Substitutions in a nanobody against an AtuA-like ferredoxin-fold protein

The target is an AtuA-like ferredoxin-fold domain-containing protein from an unclassified Geomicrobium, possibly a single domain of it.

Target sequence: MKTIRLHEVAHARAGDKGEDTTISVFLYDDTYYDQIVEQIGAEQVRAHFTGIASGVVECFLLPQLAAVHYVIRGTRKGGVAAALELDAHGKSLGWHLLQMHVKL

Starting nanobody binder, numbered sequentially along the chain: QVQLQESGGGLVQPGGSLRLSCAASGLTDPIFLDSWYRQAPGKERELVATTSNSDGSTQYADSVKGRFTISRDNAKNTVSLQMNSLKPEDTAVYYCNLEVFDRRDEDDYWGQGTQVTVSS

Structure prediction before any mutation:
């Protein structure tokens, strides 16, 4: 019904695991948790990181915390200059993820 | 403060088996992920296996599927990696990793590593 950006209902934390980036998304409350997480699954996140990441996305649900944890493979491989620039300028790839749209 | 200690590494012939263990002390957080990573000489650290106590899911790298099994003993706060049908390319330092989560944040902890050598 209404389309929003994920940052309107969540914040994110990014971590570095070598060539991979981890991102945890924490919803401010759990009211729409199930509805939101089905729109930001591994495939949707992978598509959103096209050109930034070269590998698969793993998705782990943390429903007790109204959160989702992702392992995004290949964000730091040297074959993508745009990914290096984004990492250097972006305070986090977490903010990039938070630009995704969800329908509530 | 969480501390992790790996054990169970060693020298084994191709086709053999090893079981790695990682014991956590100081773990008080209820939501966490256990992972094993490995790093071969001259290579980047790579994810091998993950298990979640939150959604119960388990993931494996394609290179180890069907040969490795991750499991957790909650009473002992110990995660294990059963490695069967070992190959020379499995030679690496294996690290356990524990990510713990609270309402708005996460921390990760690493063991110091245990060497696995597969050689004839």
């Amino acid at each position: 019904m209404k389309t929003i950006r994920l940052h309107e209902v969540a914040h994110a934390r990014a971590g570095d695991k070598g060539e991979d980036t981890t991102i945890s998304v924490f919803l401010y409350d759990d009211t729409y948790y199930d509805q939101i997480v089905e729109q930001i699954g591994a495939e949707q996140v992978r598509a959103h990181f096209t050109g930034i990441a070269s590998g698969v996305v793993e998705c782990f649900l943390l429903p007790q915390l109204a959160a989702v944890h992702y392992v995004i493979r290949g964000t730091r491989k040297g074959g993508v200059a745009a990914a290096l620039e984004l990492d250097a300028h972006g305070k986090s790839l977490g903010w990039h993820l938070l630009q995704m749209h969800v329908k509530l | 403060q969480v501390q992790l200690q790996e054990s169970g590494g060693g020298l084994v012939q191709p086709g053999g088996s090893l079981r790695l263990s990682c014991a956590a002390s100081g773990l008080t957080d209820p939501i966490f992920l256990d992972s094993w990573y490995r790093q071969a000489p001259g290579k980047e650290r790579e994810l091998v296996a993950t298990t979640s106590n939150s959604d119960g899911s388990t993931q494996y790298a394609d290179s180890v599927k069907g040969r490795f099994t991750i499991s957790r003993d909650n009473a002992k706060n110990t995660v294990s990696l059963q490695m069967n049908s070992l190959k020379p390319e499995d030679t690496a330092v294996y690290y356990c990793n524990l990510e713990v989560f609270d309402r708005r944040d996460e921390d990760d902890y690493w063991g110091q590593g245990t060497q696995v050598t597969v050689s004839s």

All structures and outcomes here are computed predictions, not experimental measurements.

1. The first parent is the starting binder. In its CDR3, F101 rests against target L62 and H69, while D108 grazes target K17. What does F101→Y + D108→Y do? Result: Predicted affinity is much lower, and the mutant cannot be placed reliably on the target. A hydroxyl may be hard to bury at 101, but either substitution could be responsible.

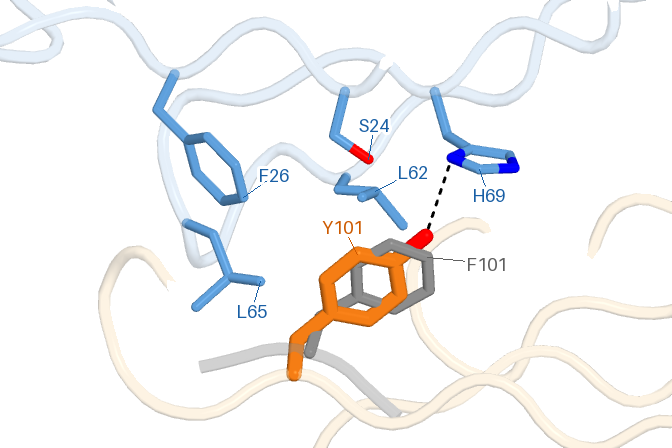
F101→Y near target S24, F26, L62, L65 and H69, with the old side chain gray, the new one orange and target residues blue. Each close-up shows one of several predicted models, with close polar atoms joined by dashes; the text follows the consensus of the predictions, so the two can differ.

2. Binder D55 in CDR2 touches target L61 and hydrogen-bonds to its backbone. E99 in CDR3 forms a salt bridge with target K17 and a hydrogen bond with target H69. How does D55→S + E99→G fare? Result: The calculation strongly disfavors it and finds no dependable binding arrangement. Glycine cannot replace the bonds made by E99, a plausible cause, though position 55 changes too.

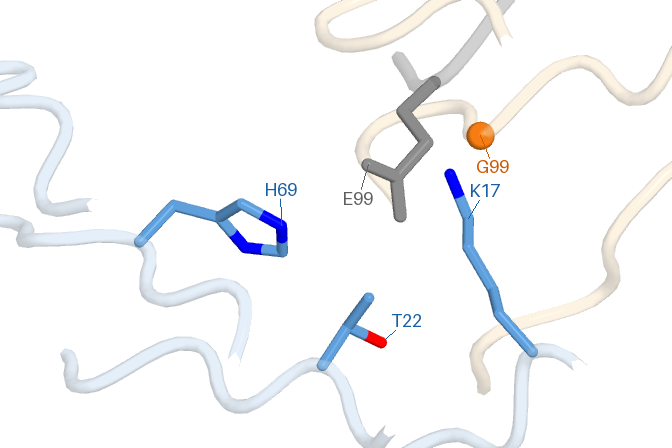
E99→G with target K17, T22 and H69.

3. Binder S54 in CDR2 touches target L62 and hydrogen-bonds to target Q64 and the L61 backbone. What follows from adding a methyl group with S54→T? Result: Predicted affinity is essentially unchanged, and the parent stays. T54 leans on target Q64 without the old hydrogen bonds, and binder D55 lets go of target L61. New bonds from binder R45 to the target E19 backbone and from binder D108 to target K17 may compensate.

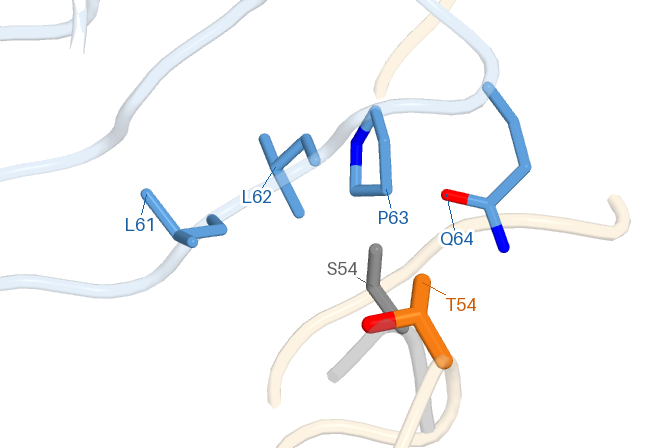
S54→T beside target L61, L62, P63 and Q64.

4. The parent still has D55 lying against target L61 and bonded to its backbone. What happens with D55→G? Result: The mutant is predicted to bind more weakly. G55 hardly reaches target L61, and binder S54 loses its hold on target L61 and L62, although binder D108 gains a salt bridge to target K17. Glycine may leave this turn too flexible.

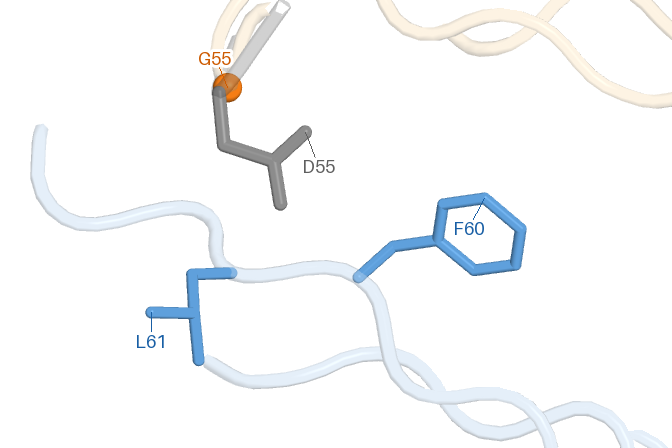
D55→G next to target F60 and L61.

5. Binder L33 in CDR1 sits against target F60 and H69, and S54 contacts target L61, L62 and Q64. What is the effect of L33→I + S54→T? Result: The predicted effect is positive, and this mutant becomes the parent. I33 keeps both partners, while T54 bonds to the target L61 backbone and binder D55 releases it. In the framework, E44 meets target R76 and escapes the like charge of target E19, and R45 and L47 use their backbones to hydrogen-bond with target E19 and D20, respectively. Since S54→T alone is neutral, the gain probably comes from I33 or the pairing, perhaps by reseating the binder.

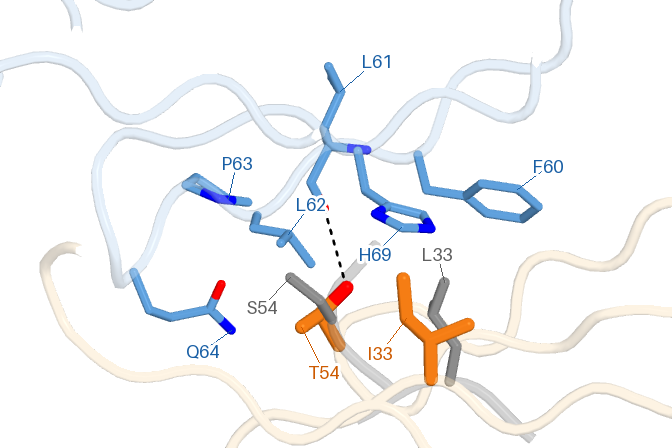
L33→I + S54→T among target F60, L61, L62, Q64 and H69.

6. Binder I31 in CDR1 nestles against target Q64 and L65, and E99 bonds to target K17 and H69. How do two aromatic rings, I31→F + E99→Y, compare? Result: Predicted affinity falls sharply. F31 keeps the same neighbors, and Y99 touches target H69 and hydrogen-bonds to target S24, but the salt bridge from 99 to target K17 is gone. As in mutant 2, losing that acid is a likely cost, though it is not tested alone.

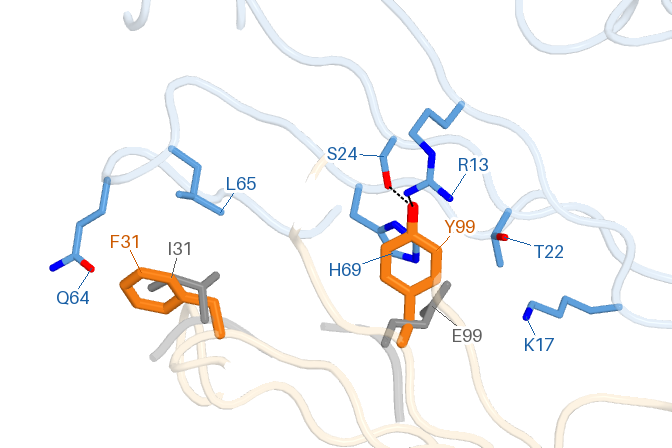
I31→F + E99→Y with target K17, S24, Q64, L65 and H69.

7. In the parent's CDR3, N97 only brushes target K17, while F101 lies among target L62, L65 and H69. What does N97→T + F101→Y bring? Result: The predicted effect is strongly negative. T97 makes no lasting target contact. Y101 hydrogen-bonds to target S24 and H69 and touches target F26, L62 and L65, so its contacts do not explain the drop, and the two substitutions cannot be separated.

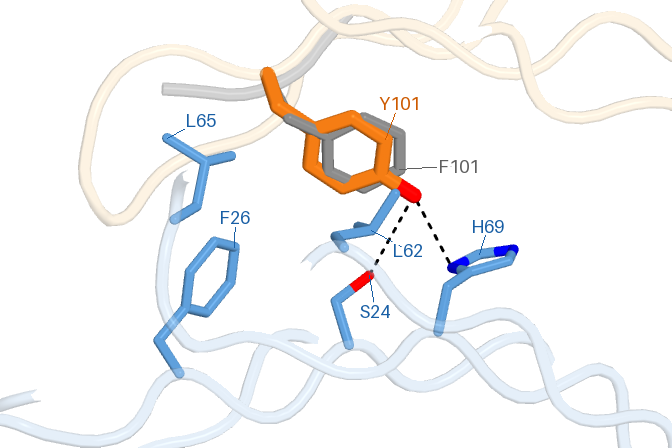
F101→Y surrounded by target S24, F26, L62, L65 and H69.

8. Binder D108, late in CDR3, forms a salt bridge with target K17 in this parent. What comes of D108→P? Result: The mutant is predicted to bind far more weakly. P108 only skims target D16 and K17. Binder E44 loses its salt bridge with target R76, and binder R45 its backbone bond with target E19. Proline removes the charge and restricts the backbone, which may together shift the neighboring framework.

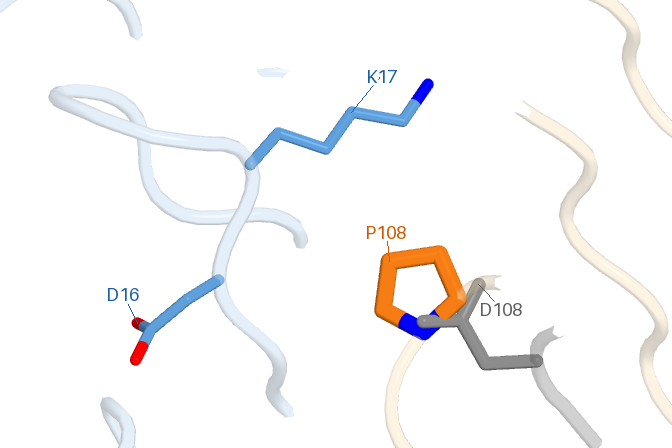
D108→P near target D16 and K17.

9. Binder Q59 in CDR2 lies against target E58 and F60, and D108 pairs with target K17. How does Q59→K + D108→L turn out? Result: It is heavily disfavored by the calculation, with no trustworthy model of the complex. Lysine might in principle pair with target E58, but leucine cannot pair with target K17. That loss echoes mutant 8, although K59 may also contribute.

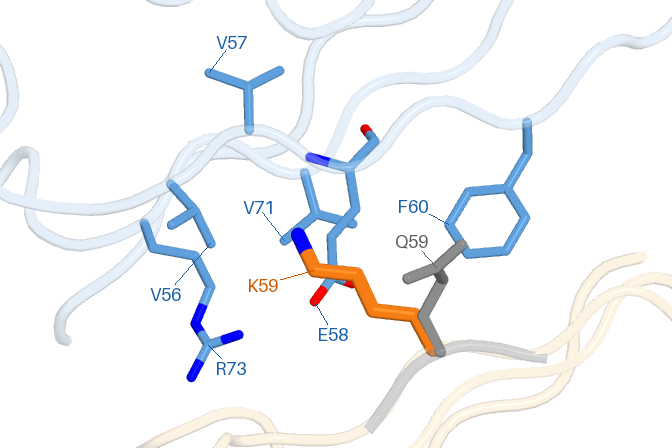
Q59→K laid onto the parent's pose, near target E58, F60, V71 and R73.

10. Binder I31 contacts target Q64 and L65. Does shortening it by one carbon, I31→V, matter? Result: The predicted effect is neutral, so the parent is kept. V31 reaches the same residues, and binder E106 gains contact with target R13. The smaller branched hydrophobe appears sufficient.

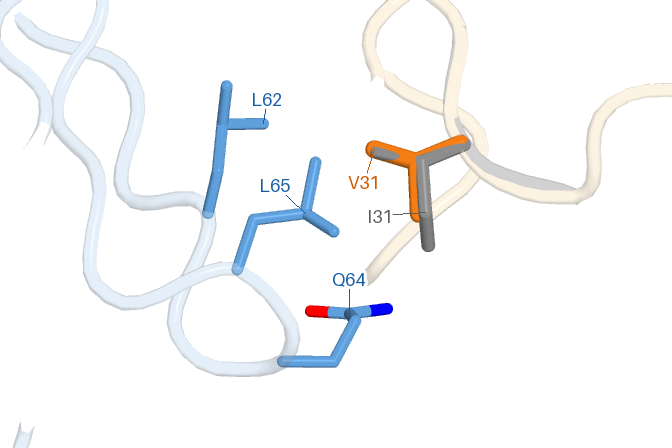
I31→V beside target L62, Q64 and L65.

11. Binder T50 in CDR2 rests on target F60. What does the aromatic substitution T50→F do? Result: Predicted affinity is lower. F50 spreads across target E58, F60 and V71, but binder L47 loses its contact with target V71 and its backbone bond to target D20. The ring may be bulky enough to push the adjacent framework away.

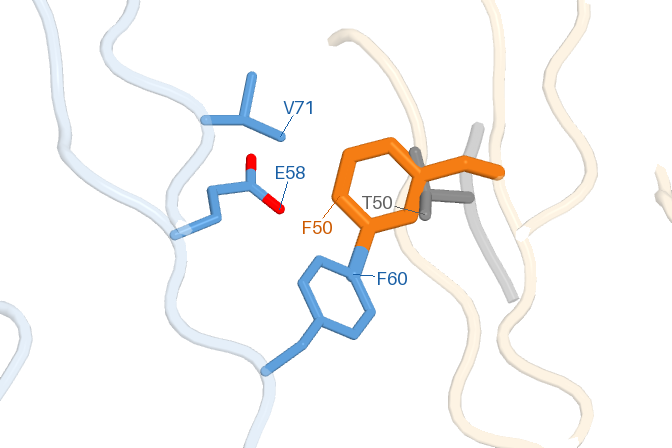
T50→F against target E58, F60 and V71.

12. Binder S52 in CDR2 makes only glancing contact with target F60. How does S52→T compare with the parent? Result: The calculation disfavors it. T52 comes into no fuller contact, while binder I33 loses target F60 and binder L47 loses its bond to target D20. The added methyl may disturb its neighbors without offering anything in return.

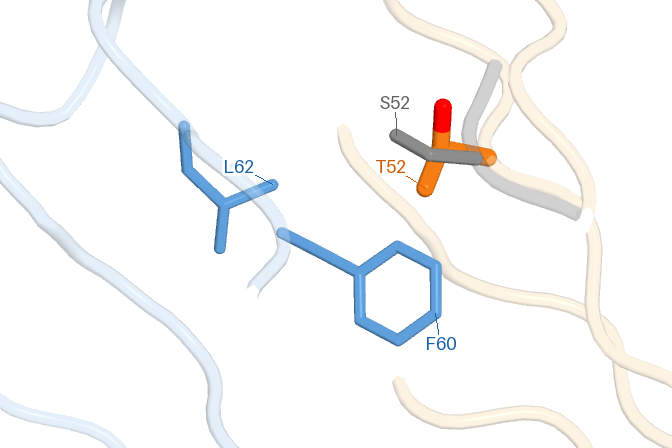
S52→T near target F60 and L62.

13. The parent retains I31 against target Q64 and L65. What is the effect of a polar side chain here, I31→Q? Result: Much weaker binding is predicted. Q31 keeps both neighbors and adds a hydrogen bond to target Q64, yet binder E44, R45 and L47 lose contacts with target R76, E19 and D20, respectively. Given that valine is tolerated, a compact nonpolar group probably seats the binder better than a long amide.

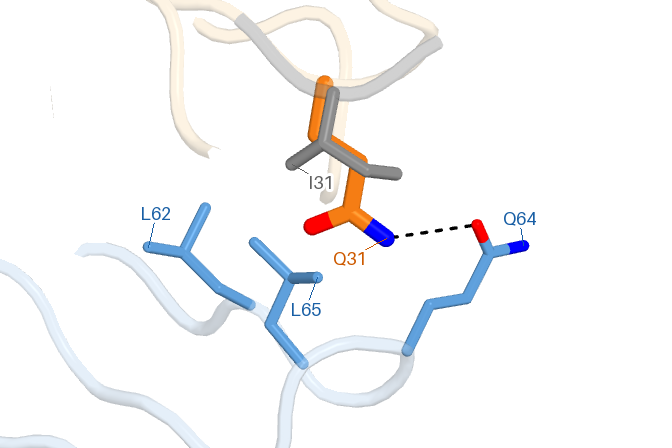
I31→Q with target L62, Q64 and L65.

14. Binder F101 fits among target L62, L65 and H69, and D105 in CDR3 forms a salt bridge with target R13. What happens with F101→Y + D105→G? Result: Predicted affinity is far lower, and the binder's placement becomes uncertain. Glycine gives up the charge pair and may loosen the loop. Y101 again appears in a poor mutant, but always with another substitution, so its share remains unknown.

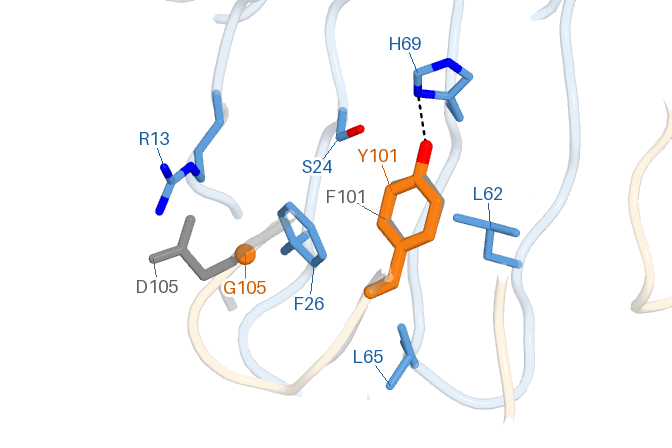
F101→Y + D105→G with target R13, S24, F26, L62, L65 and H69.

15. In CDR3, binder D102 lightly touches target F26 and L65, and E106 hydrogen-bonds to target S24. What does removing both acids, D102→S + E106→V, do? Result: The mutant is predicted to bind more tightly and becomes the parent. S102 stays peripheral, while V106 gives up the hydrogen bond and rests against target R13. Valine may suit the aliphatic stem of that arginine, and less charge near hydrophobic residues may ease desolvation. Neither substitution can be credited alone.

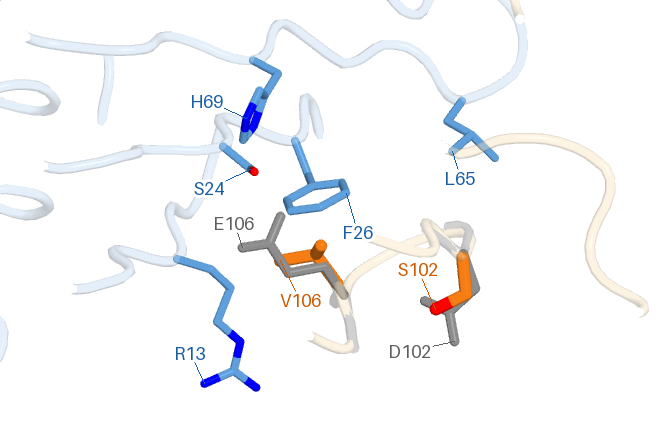
D102→S + E106→V near target R13, S24, F26, L65 and H69.

16. Binder R103 in CDR3 grazes target F26 and L65, and V106 lies against target R13. How does R103→I + V106→Y fare? Result: The predicted effect is large and negative. I103 only brushes target L65. Y106 touches target R13 and S24 and hydrogen-bonds to the target G15 backbone, and binder N97 gains a bond to target K17. These contacts do not account for the decline; crowding at 106 or loss of the arginine might.

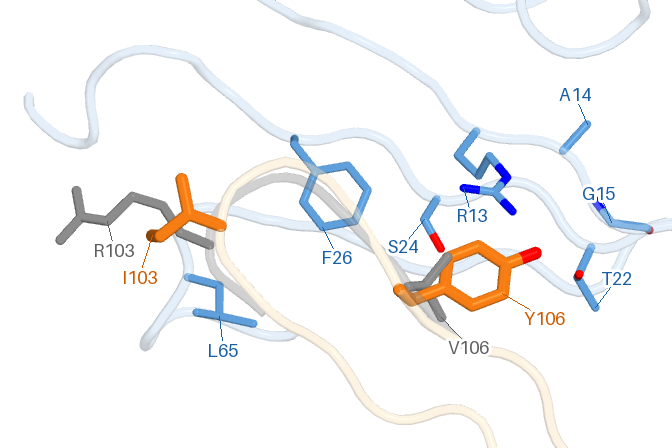
R103→I + V106→Y with target R13, G15, S24, F26 and L65.

17. Binder T50 still rests on target F60. What does T50→I do? Result: Predicted affinity is higher, and the substitution is carried forward. I50 keeps the contact with target F60, which binder Q59 relinquishes. Binder N97 gains a hydrogen bond to target K17, and binder R103 one to the target L27 backbone. Isoleucine probably offers a more nonpolar surface than threonine without the bulk of phenylalanine.

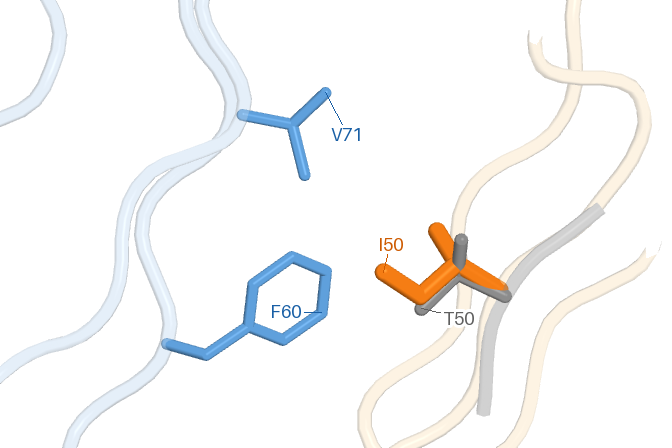
T50→I beside target F60 and V71.

Mutant 17 is the best design overall. It carries L33→I + T50→I + S54→T + D102→S + E106→V, has a confidently modelled interface, and is predicted to bind far more tightly than the starting binder.

Final binder sequence: QVQLQESGGGLVQPGGSLRLSCAASGLTDPIFIDSWYRQAPGKERELVAITSNTDGSTQYADSVKGRFTISRDNAKNTVSLQMNSLKPEDTAVYYCNLEVFSRRDVDDYWGQGTQVTVSS

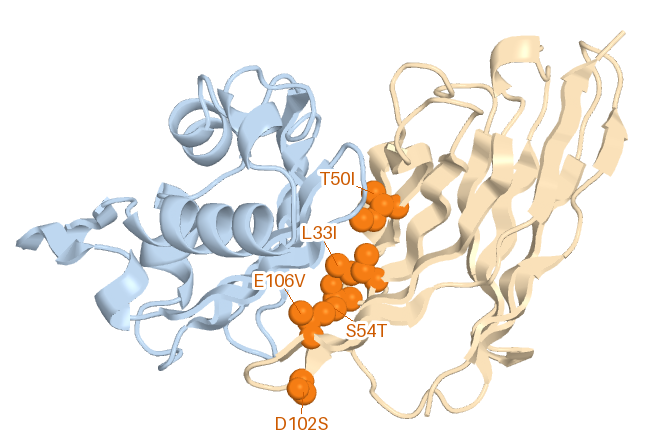
The final complex, with the target pale blue, the binder pale orange and side chains that differ from the start as orange spheres.

Against this target, the predictions favor compact, branched hydrophobes: isoleucine at binder 33 and 50 against target F60, and isoleucine or valine at binder 31 against target Q64 and L65. The favored design also keeps F101 among target F26, L62, L65 and H69, with V106 against target R13 and F26.

The predictions also favor acids facing the target's basic residues: binder E99 and D108 with target K17, D105 with target R13, and E44 with target R76. Binder Y37, N97 and W110 further surround target K17. Binder R103 and R104 bond to the target backbone around Y28, while the backbones of binder R45 and L47 hold target E19 and D20.

The calculation disfavors phenylalanine at binder 50, threonine at 52, glutamine at 31, glycine at 55 and proline at 108. Tyrosine at 101 or 106 and loss of the acid at 99 or 105 also look unfavorable, though they are seen only in double mutants. An added local contact is no guarantee of higher predicted affinity, especially when the framework loses its hold on target E19 and D20.